# Swapping residues in an antibody Fv against SypF

The target is the signal transduction histidine kinase SypF from Vibrio ishigakensis.

Target sequence: MIKHRLMNMIQQDEPPKDSSSESNKERAHMSDSLIDTQVLDQMVADTSAEVLPMLIDAFLEESATRMSEIESALTTQDVKLLEFESHTLGSTALAMGARSLGNLSRAVEAHCINGQLEQAFSKGANLPPLLIQTRDALEEHKNSL

Starting Fv, numbered sequentially along each chain: VH: QVQLVQSGAEVKKPGSSVKVSCKASGGTDDNNRYSWVRQAPGQGLEWMGWINAEFGFSNYAQKFQGRVIITADESSNTAYMELNSLKSEDTAVYYCAKDGIFPDFSSGNPIVLNADIWGQGTMVTVSS VL: DIVLTQTPLSLPVSLGDQASISCRSSQSLLQSNGNNNLHWYLQKPGQSPKLLIYKVSNRFSGVPDRFSGSGSGTDFTLKISRVEAEDLGVYFCSQTVLTGDITFGAGTKLELK

Folding the sequences together gives this model.
Amino acid sequence: MIKHRLMNMIQQDEPPKDSSSESNKERAHMSDSLIDTQVLDQMVADTSAEVLPMLIDAFLEESATRMSEIESALTTQDVKLLEFESHTLGSTALAMGARSLGNLSRAVEAHCINGQLEQAFSKGANLPPLLIQTRDALEEHKNSL
Amino acid sequence: QVQLVQSGAEVKKPGSSVKVSCKASGGTDDNNRYSWVRQAPGQGLEWMGWINAEFGFSNYAQKFQGRVIITADESSNTAYMELNSLKSEDTAVYYCAKDGIFPDFSSGNPIVLNADIWGQGTMVTVSS
Amino acid sequence: DIVLTQTPLSLPVSLGDQASISCRSSQSLLQSNGNNNLHWYLQKPGQSPKLLIYKVSNRFSGVPDRFSGSGSGTDFTLKISRVEAEDLGVYFCSQTVLTGDITFGAGTKLELK
């Protein structure tokens, strides 16, 4: 049920994009806000407050597998695995308001699809540290509910 | 070729803050990750953290967590390092470096996670 | 946290000597693919560090073939087959992990006797 709801949210229209007017002066300050809580607030408004902690838990559980597979793809240079995992992670990250993680995952996926292997692996190496930080931010947000 | 030019030397009092800039120029690359590394006089190299300017996130060494703020302005290709609550042991040369992965498919093992482009260094002296 | 221990901390040489510098890691750096992300830098007096060797044994562009690296797991070695004046300075080993953290050894100063 929880995984089903998360997958349904991935297939719906993406949340409104973060405003680009904020990015050029305070980009590093925005990195301390890895989670767009407006996306999470909208999710609660569209469903219920009790659904959000369950969706965060589902993301935490699923993304542990994604991290393991991404690390394997990076160390073995498996471009097809990197493409698949980046696609999956990108969709789930954006649905949870994790814009930096989602945007990085999309960029890595695009490099894989376009055969740009050096860029795919170069950018892809940033996925594990960003995923770790994103997971921590979501867990902290859940604990504050 | 990309070059990193840092701001000039600074003399600071204990308890104050310093902000060092690092401007990238002279080329284009997709590597927007900037590391900051310091070296106290006569001592070794100490990694402080990095920022990925393209995707807006930072990774700090535990020793500096809570005292260092690493930022970037993508429009000006400039990274910044701010160190707060300065002490005399913070006297050092502060380097920025382009940090990232440099695939080398010719070796069959393409991943290199260290910087090969460094700024000239910025001396920060903390004295009363 | 990973600690890199370099020995010796000071290595006096004559020009033309062979030099050998050791780097030992507190944890194995061997990845499942057989790689070790262990790198070597040279810092000449008054200059910023420069990359010499990446992933244990790969010479960076423009690095003379008198430099060679070897090792695996926890023990790594940089060798200079014939020391020249331009090789004097401080040598650092460095490692990176997939979580993004970077570690340096304390350095080995290669200096004239």

All structures and outcomes here come from computational prediction, and none is measured in a laboratory.

## Heavy L113I

Q: What does heavy L113I, in CDR-H3, do to the starting design?

A: The mutant comes out ahead in the prediction and becomes the parent sequence. Neither side chain holds a steady target contact, so branching nearer the backbone may act through loop shape. The pose shifts: heavy R33 gains a hydrogen bond to the backbone of target A125, and heavy I101 trades its bond to target S122 for packing against target E118.

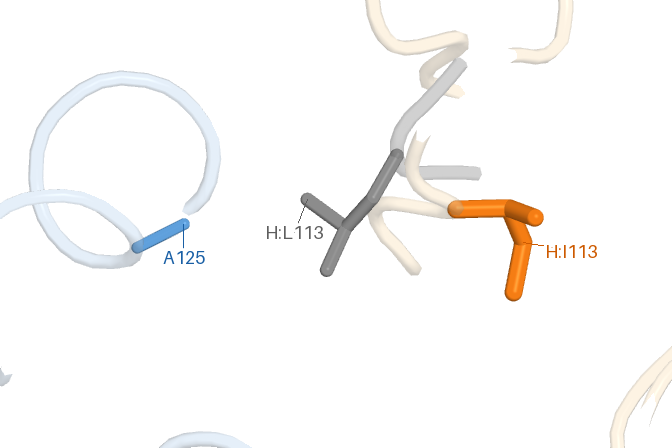
Heavy L113I near target A125, with the old side chain gray, the new one orange and the target blue. These views use one predicted model apiece and draw its polar contacts as dashes; the text counts only contacts that most of the models share.

## Heavy W50I

Q: How does heavy W50I, in CDR-H2, fare?

A: It is predicted to destabilize the complex greatly. The tryptophan rests against target P129, while the mutant cannot be placed reliably. Isoleucine probably cannot replace a broad aromatic face against the proline ring.

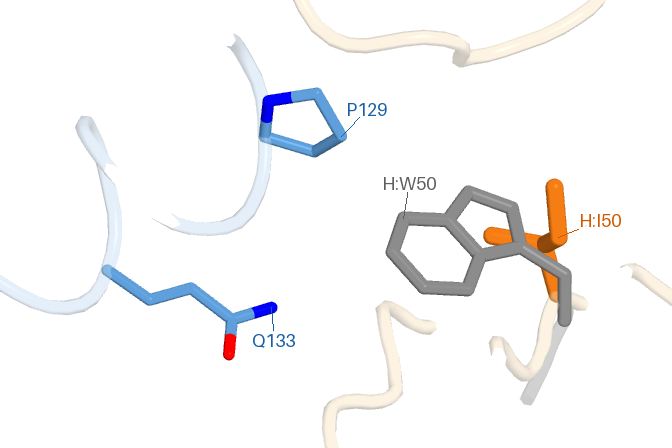
Heavy W50I overlaid on the parent pose, with target P129 and Q133.

## Light N33G

Q: What follows from light N33G, in CDR-L1?

A: The swap is predicted to stabilize the complex and joins the parent sequence. Asparagine hydrogen-bonds to target T75 and packs against T76, whereas glycine only grazes T76. Light L98 gains packing against target T75, so a more flexible loop may let neighbors settle closer.

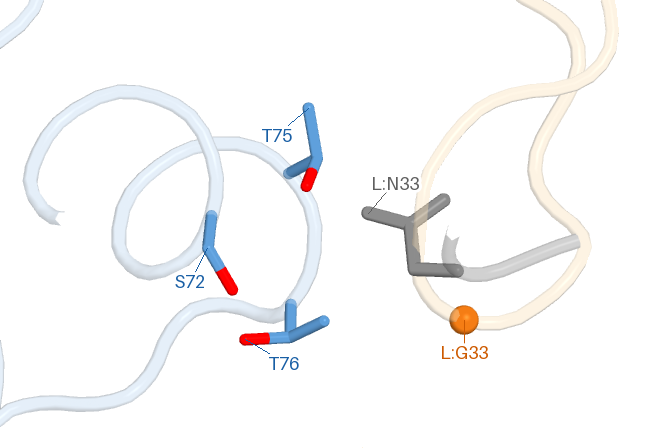
Light N33G with target S72, T75 and T76.

## Heavy D30S and S107Y

Q: What happens when heavy D30S in CDR-H1 accompanies heavy S107Y in CDR-H3?

A: The mutant falls far behind in the prediction, with no dependable pose. Heavy D30 sits near the like-charged target E118, packs against Q119 and bonds through its backbone to S122. Heavy S107 skims target T76 and Q77, where tyrosine may be too bulky, but either swap could be responsible.

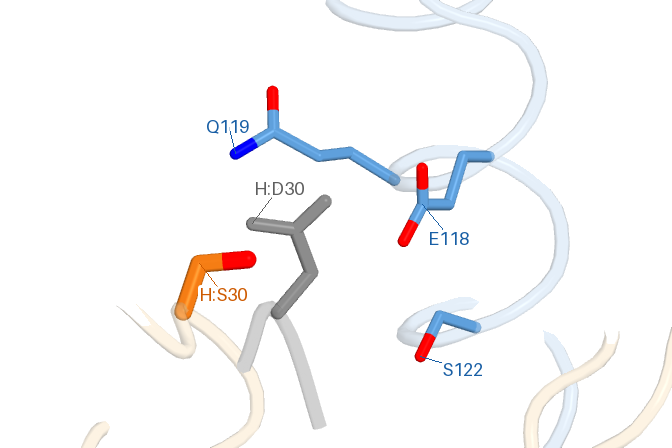
Heavy D30S with target E118, Q119 and S122.

## Heavy P110R

Q: How does the complex respond to heavy P110R, in CDR-H3?

A: Strong destabilization is predicted. Proline nestles against target L117, E118 and F121, while the mutant's placement is uncertain. Despite the nearby glutamate, this largely hydrophobic patch seems to suit a compact ring that also restrains the loop.

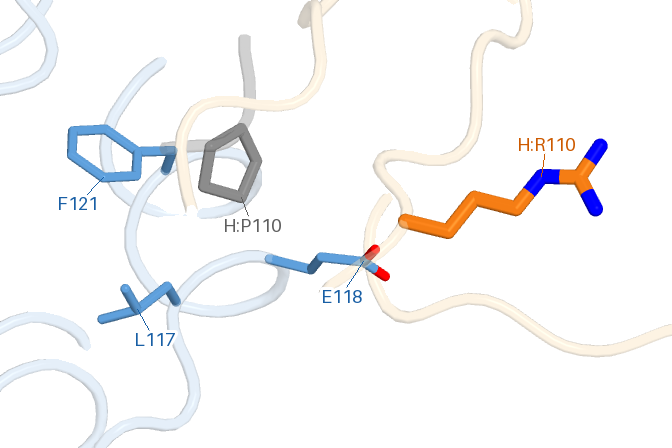
Heavy P110R overlaid on the parent pose, with target L117, E118 and F121.

## Light N36S

Q: Where does light N36S, in CDR-L1, leave the design?

A: It comes out about level in the prediction and is not kept. Neither polar side chain steadily touches the target, which may explain the indifference.

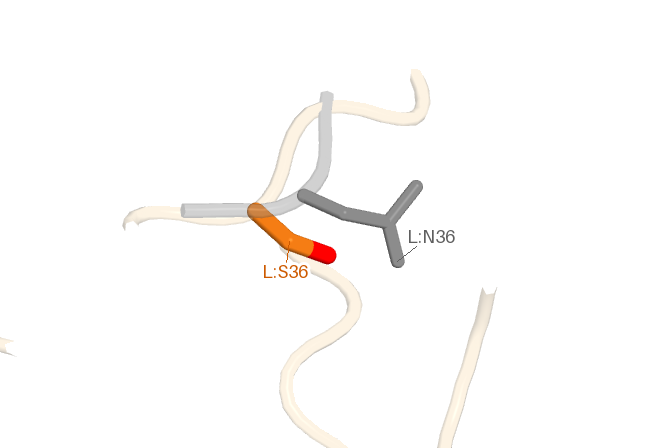
Light N36S, with no target residue close enough to draw.

## Heavy F57V and light L98F

Q: What comes of pairing heavy F57V in CDR-H2 with light L98F in CDR-L3?

A: The pair comes out behind in the prediction. Valine keeps the old ring's contacts with target P129 and L130 but loses N126. Light 98 moves from target E71 and T75 to L74 and T75. The whole pose differs too, so neither swap can be singled out.

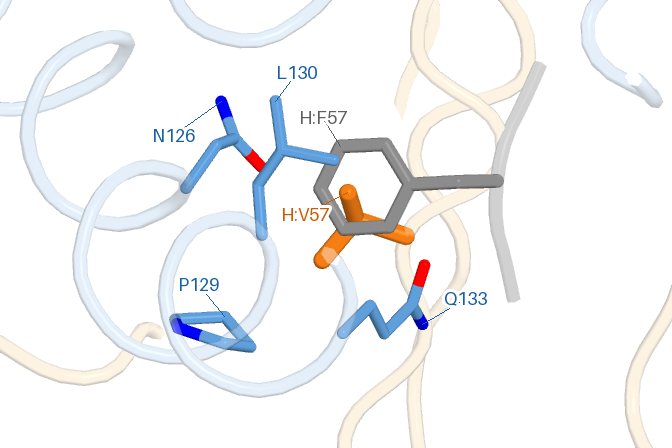
Heavy F57V with target N126, P129, L130 and Q133.

## Heavy P110Y and light S32I

Q: How do heavy P110Y in CDR-H3 and light S32I in CDR-L1 fare together?

A: They are predicted to destabilize the complex severely. In a shifted pose, tyrosine retains target L117 and F121 but exchanges E118 for Q77. Light 32 only brushes the target before and after. Losing proline's shape may matter, as with heavy P110R, though this mutant does not isolate it.

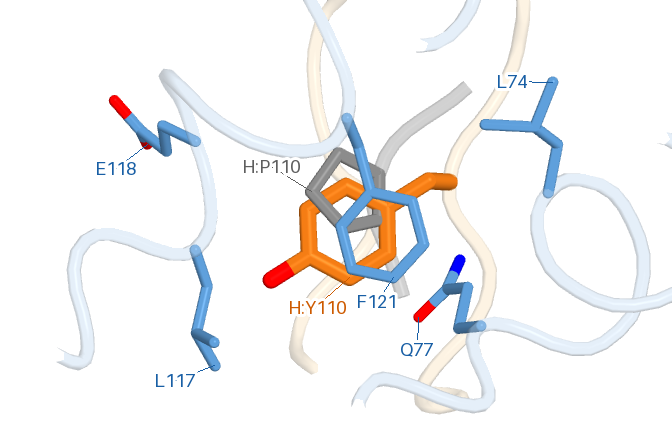
Heavy P110Y with target L74, Q77, L117, E118 and F121, the parent overlaid on the mutant pose.

## Light G100L

Q: What does light G100L do in CDR-L3?

A: It puts the design behind in the prediction. Leucine reaches target I132, where glycine has no steady contact, and light L98 slides from target T75 to L74. The added hydrophobic contact may not repay the loss of glycine's backbone freedom.

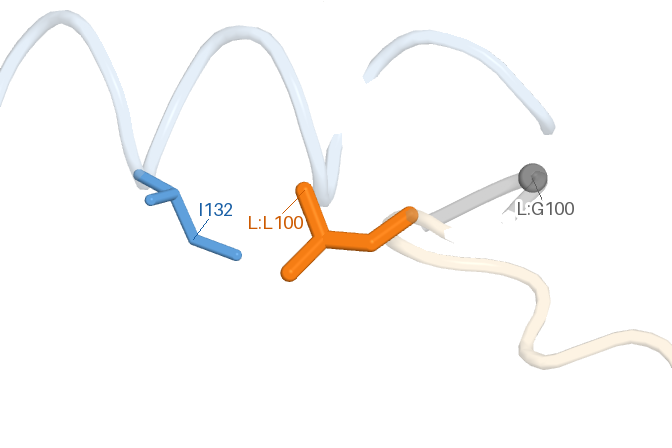
Light G100L with target I132, the parent overlaid on the mutant pose.

## Heavy N59G

Q: What is the effect of heavy N59G, in CDR-H2?

A: The swap is predicted to destabilize the complex. Both residues merely graze target Q133, so local contacts do not explain the result. Farther away, heavy D30 loses its backbone hydrogen bond to target S122.

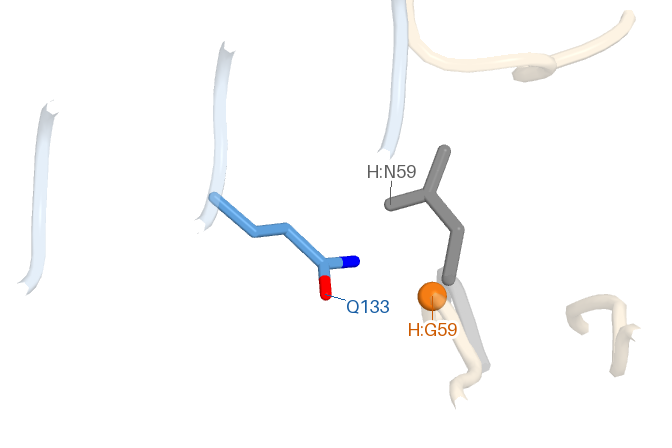
Heavy N59G with target Q133.

## Light L98D

Q: How does light L98D, in CDR-L3, compare with the parent sequence?

A: It comes out far behind in the prediction. Leucine lies against target E71 and T75. Aspartate loses T75 and sets a negative charge beside E71, so repulsion and reduced nonpolar packing are likely causes.

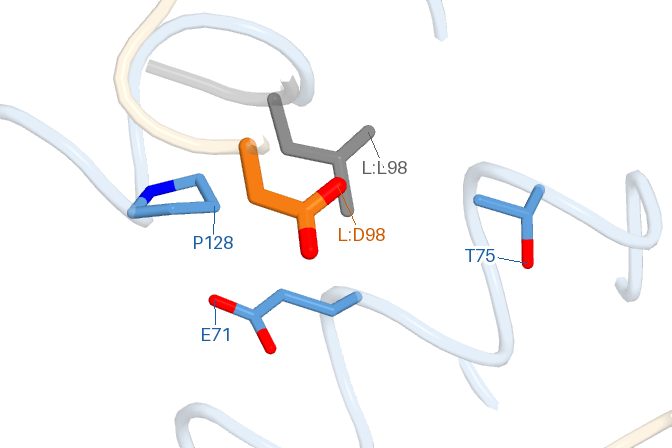
Light L98D with target E71, T75 and P128.

## Heavy F57G and light L98R

Q: What results from heavy F57G in CDR-H2 with light L98R in CDR-L3?

A: A large destabilization is predicted, and no trustworthy pose emerges. Glycine removes the ring covering target N126, P129 and L130. Arginine could in principle pair with target E71, but its own effect cannot be separated here.

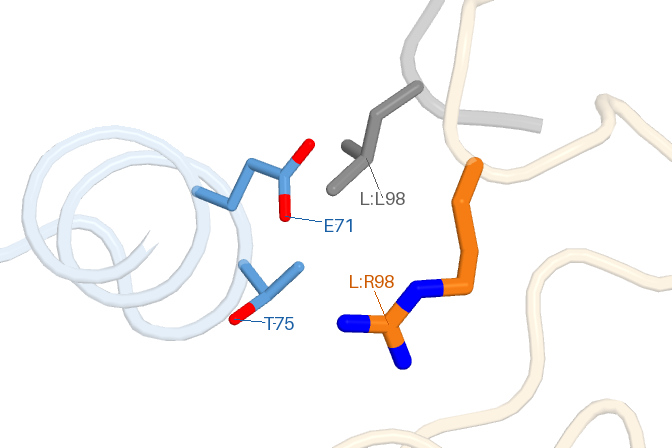
Light L98R overlaid on the parent pose, with target E71 and T75.

## Heavy F57Y and light Q31N

Q: What about heavy F57Y in CDR-H2 with light Q31N in CDR-L1?

A: The prediction places this mutant far behind. Tyrosine hydrogen-bonds to the backbone of target N126 and keeps L130, but loses P129. The shorter light N31 scarcely reaches target T75, which also loses its bond to light N35 and its packing with light L98. Either conservative swap could be the costly one.

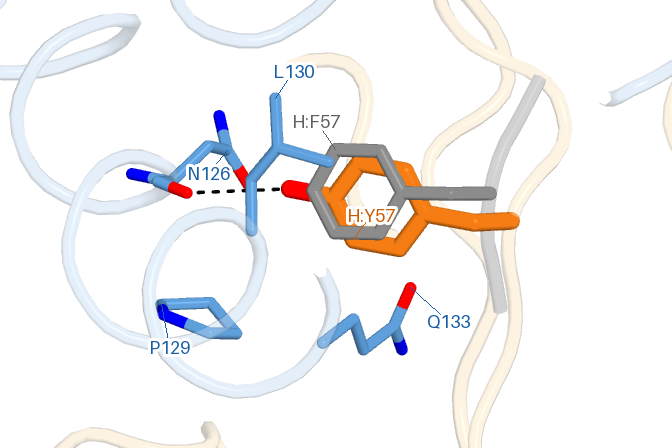
Heavy F57Y with target N126, P129, L130 and Q133.

## Heavy R33K and A115I

Q: What do heavy R33K in CDR-H1 and heavy A115I in CDR-H3 do together?

A: They come out ahead in the prediction, and both enter the parent sequence. Lysine gives up arginine's hydrogen bonds to target A125 and N126, while heavy 115 has no steady contact either way. Heavy F55 gains a backbone hydrogen bond to target S100 and packing against N103 and A107. Better seating of that ring may outweigh the lost bonds, though neither swap can be credited alone.

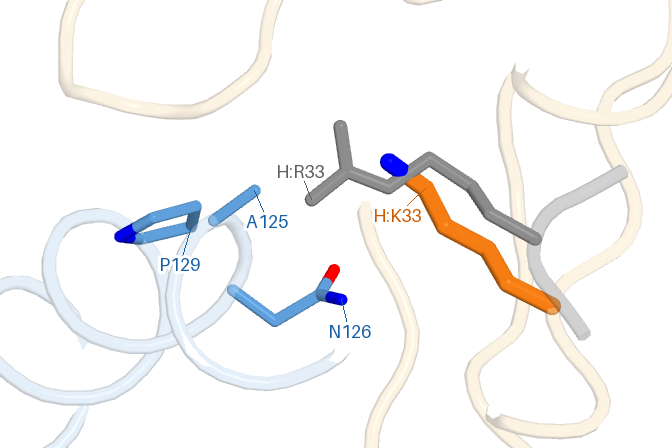
Heavy R33K with target A125, N126 and P129.

## Heavy F55Y and S107G

Q: How does the design respond to heavy F55Y in CDR-H2 with heavy S107G in CDR-H3?

A: The pair is predicted to destabilize the complex sharply. Tyrosine keeps the packing against target N103, L104, A107 and K123, but the backbone bond to S100 disappears. Glycine loses serine's hydrogen bond to target Q77. Either loss may contribute.

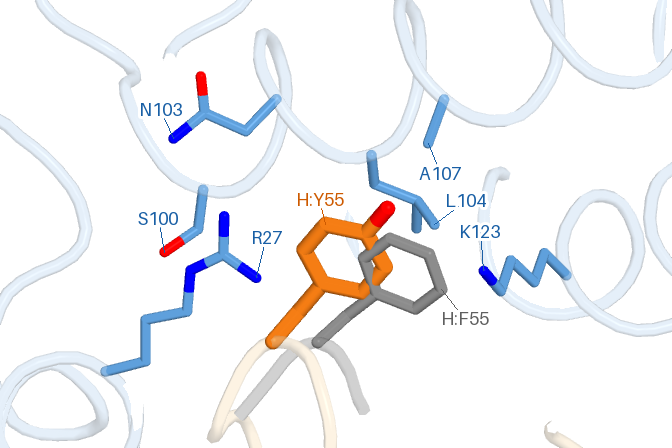
Heavy F55Y with target R27, S100, N103, L104, A107 and K123.

## Heavy F57I and I101K

Q: Where do heavy F57I in CDR-H2 and heavy I101K in CDR-H3 lead?

A: The mutant lands far behind in the prediction, its position unresolved. In the parent, heavy F57 meets target N126 and L130, and heavy I101 meets target E118 and S122. Losing the ring or partly burying a charge could each be responsible.

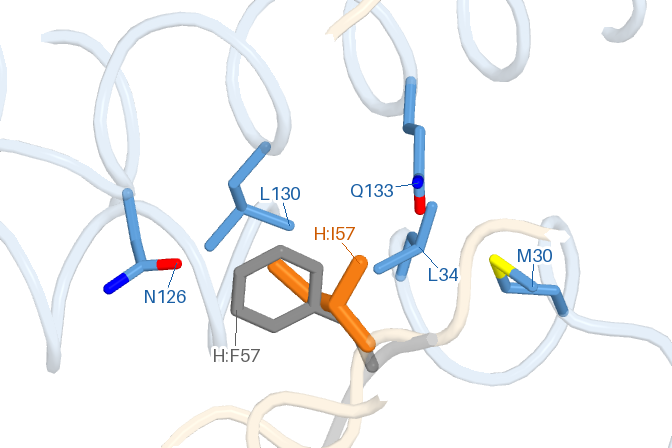
Heavy F57I overlaid on the parent pose, with target M30, L34, N126, L130 and Q133.

## Heavy D104Q

Q: What follows from heavy D104Q, in CDR-H3?

A: It is predicted to destabilize the complex greatly, leaving no reliable pose. Aspartate only brushes target Q77, so contacts offer little explanation. It may instead support the loop's shape.

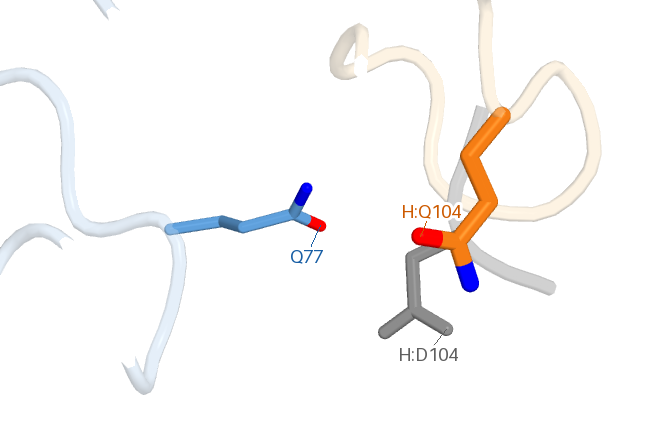
Heavy D104Q with target Q77.

## The resulting design

The best design carries heavy R33K, L113I and A115I with light N33G. It comes out far ahead of the start in the prediction, with a confidently modelled interface.

Final sequence: VH: QVQLVQSGAEVKKPGSSVKVSCKASGGTDDNNKYSWVRQAPGQGLEWMGWINAEFGFSNYAQKFQGRVIITADESSNTAYMELNSLKSEDTAVYYCAKDGIFPDFSSGNPIVINIDIWGQGTMVTVSS VL: DIVLTQTPLSLPVSLGDQASISCRSSQSLLQSGGNNNLHWYLQKPGQSPKLLIYKVSNRFSGVPDRFSGSGSGTDFTLKISRVEAEDLGVYFCSQTVLTGDITFGAGTKLELK

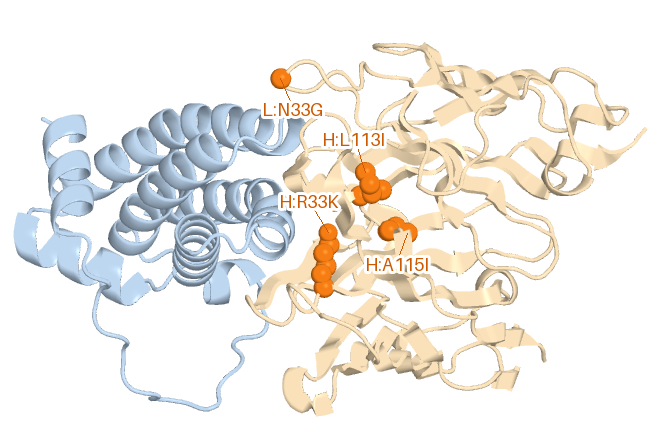
The final complex, with the target pale blue, the binder pale orange and side chains that differ from the start as orange spheres.

## What this target wants from a binder

The predictions favor an aromatic CDR-H2: heavy W50 against target P129, heavy F55 against target N103, L104, A107 and K123, and heavy F57 against target N126 and L130. They also favor compact heavy P110 beside target L117 and F121, and nonpolar light L98 beside target E71 and P128. Single swaps support heavy W50, heavy P110 and light L98, whereas the case for heavy F55, F57 and nonpolar I101 rests on paired swaps.

Polar contacts surround this packing in the final model. Heavy E54 forms a salt bridge with target K123, heavy S107 and N109 bond to target Q77, and light Q31 and N35 bond to target E71 and T75, respectively.

The predictions disfavor a negative charge beside target E71, shrinking the aromatic rings, and large replacements for heavy P110. They also favor retaining heavy D104, heavy N59 and light G100 despite their scant contacts. The predicted gains come from mutants that leave the main packing residues intact and appear to adjust how the loops present them.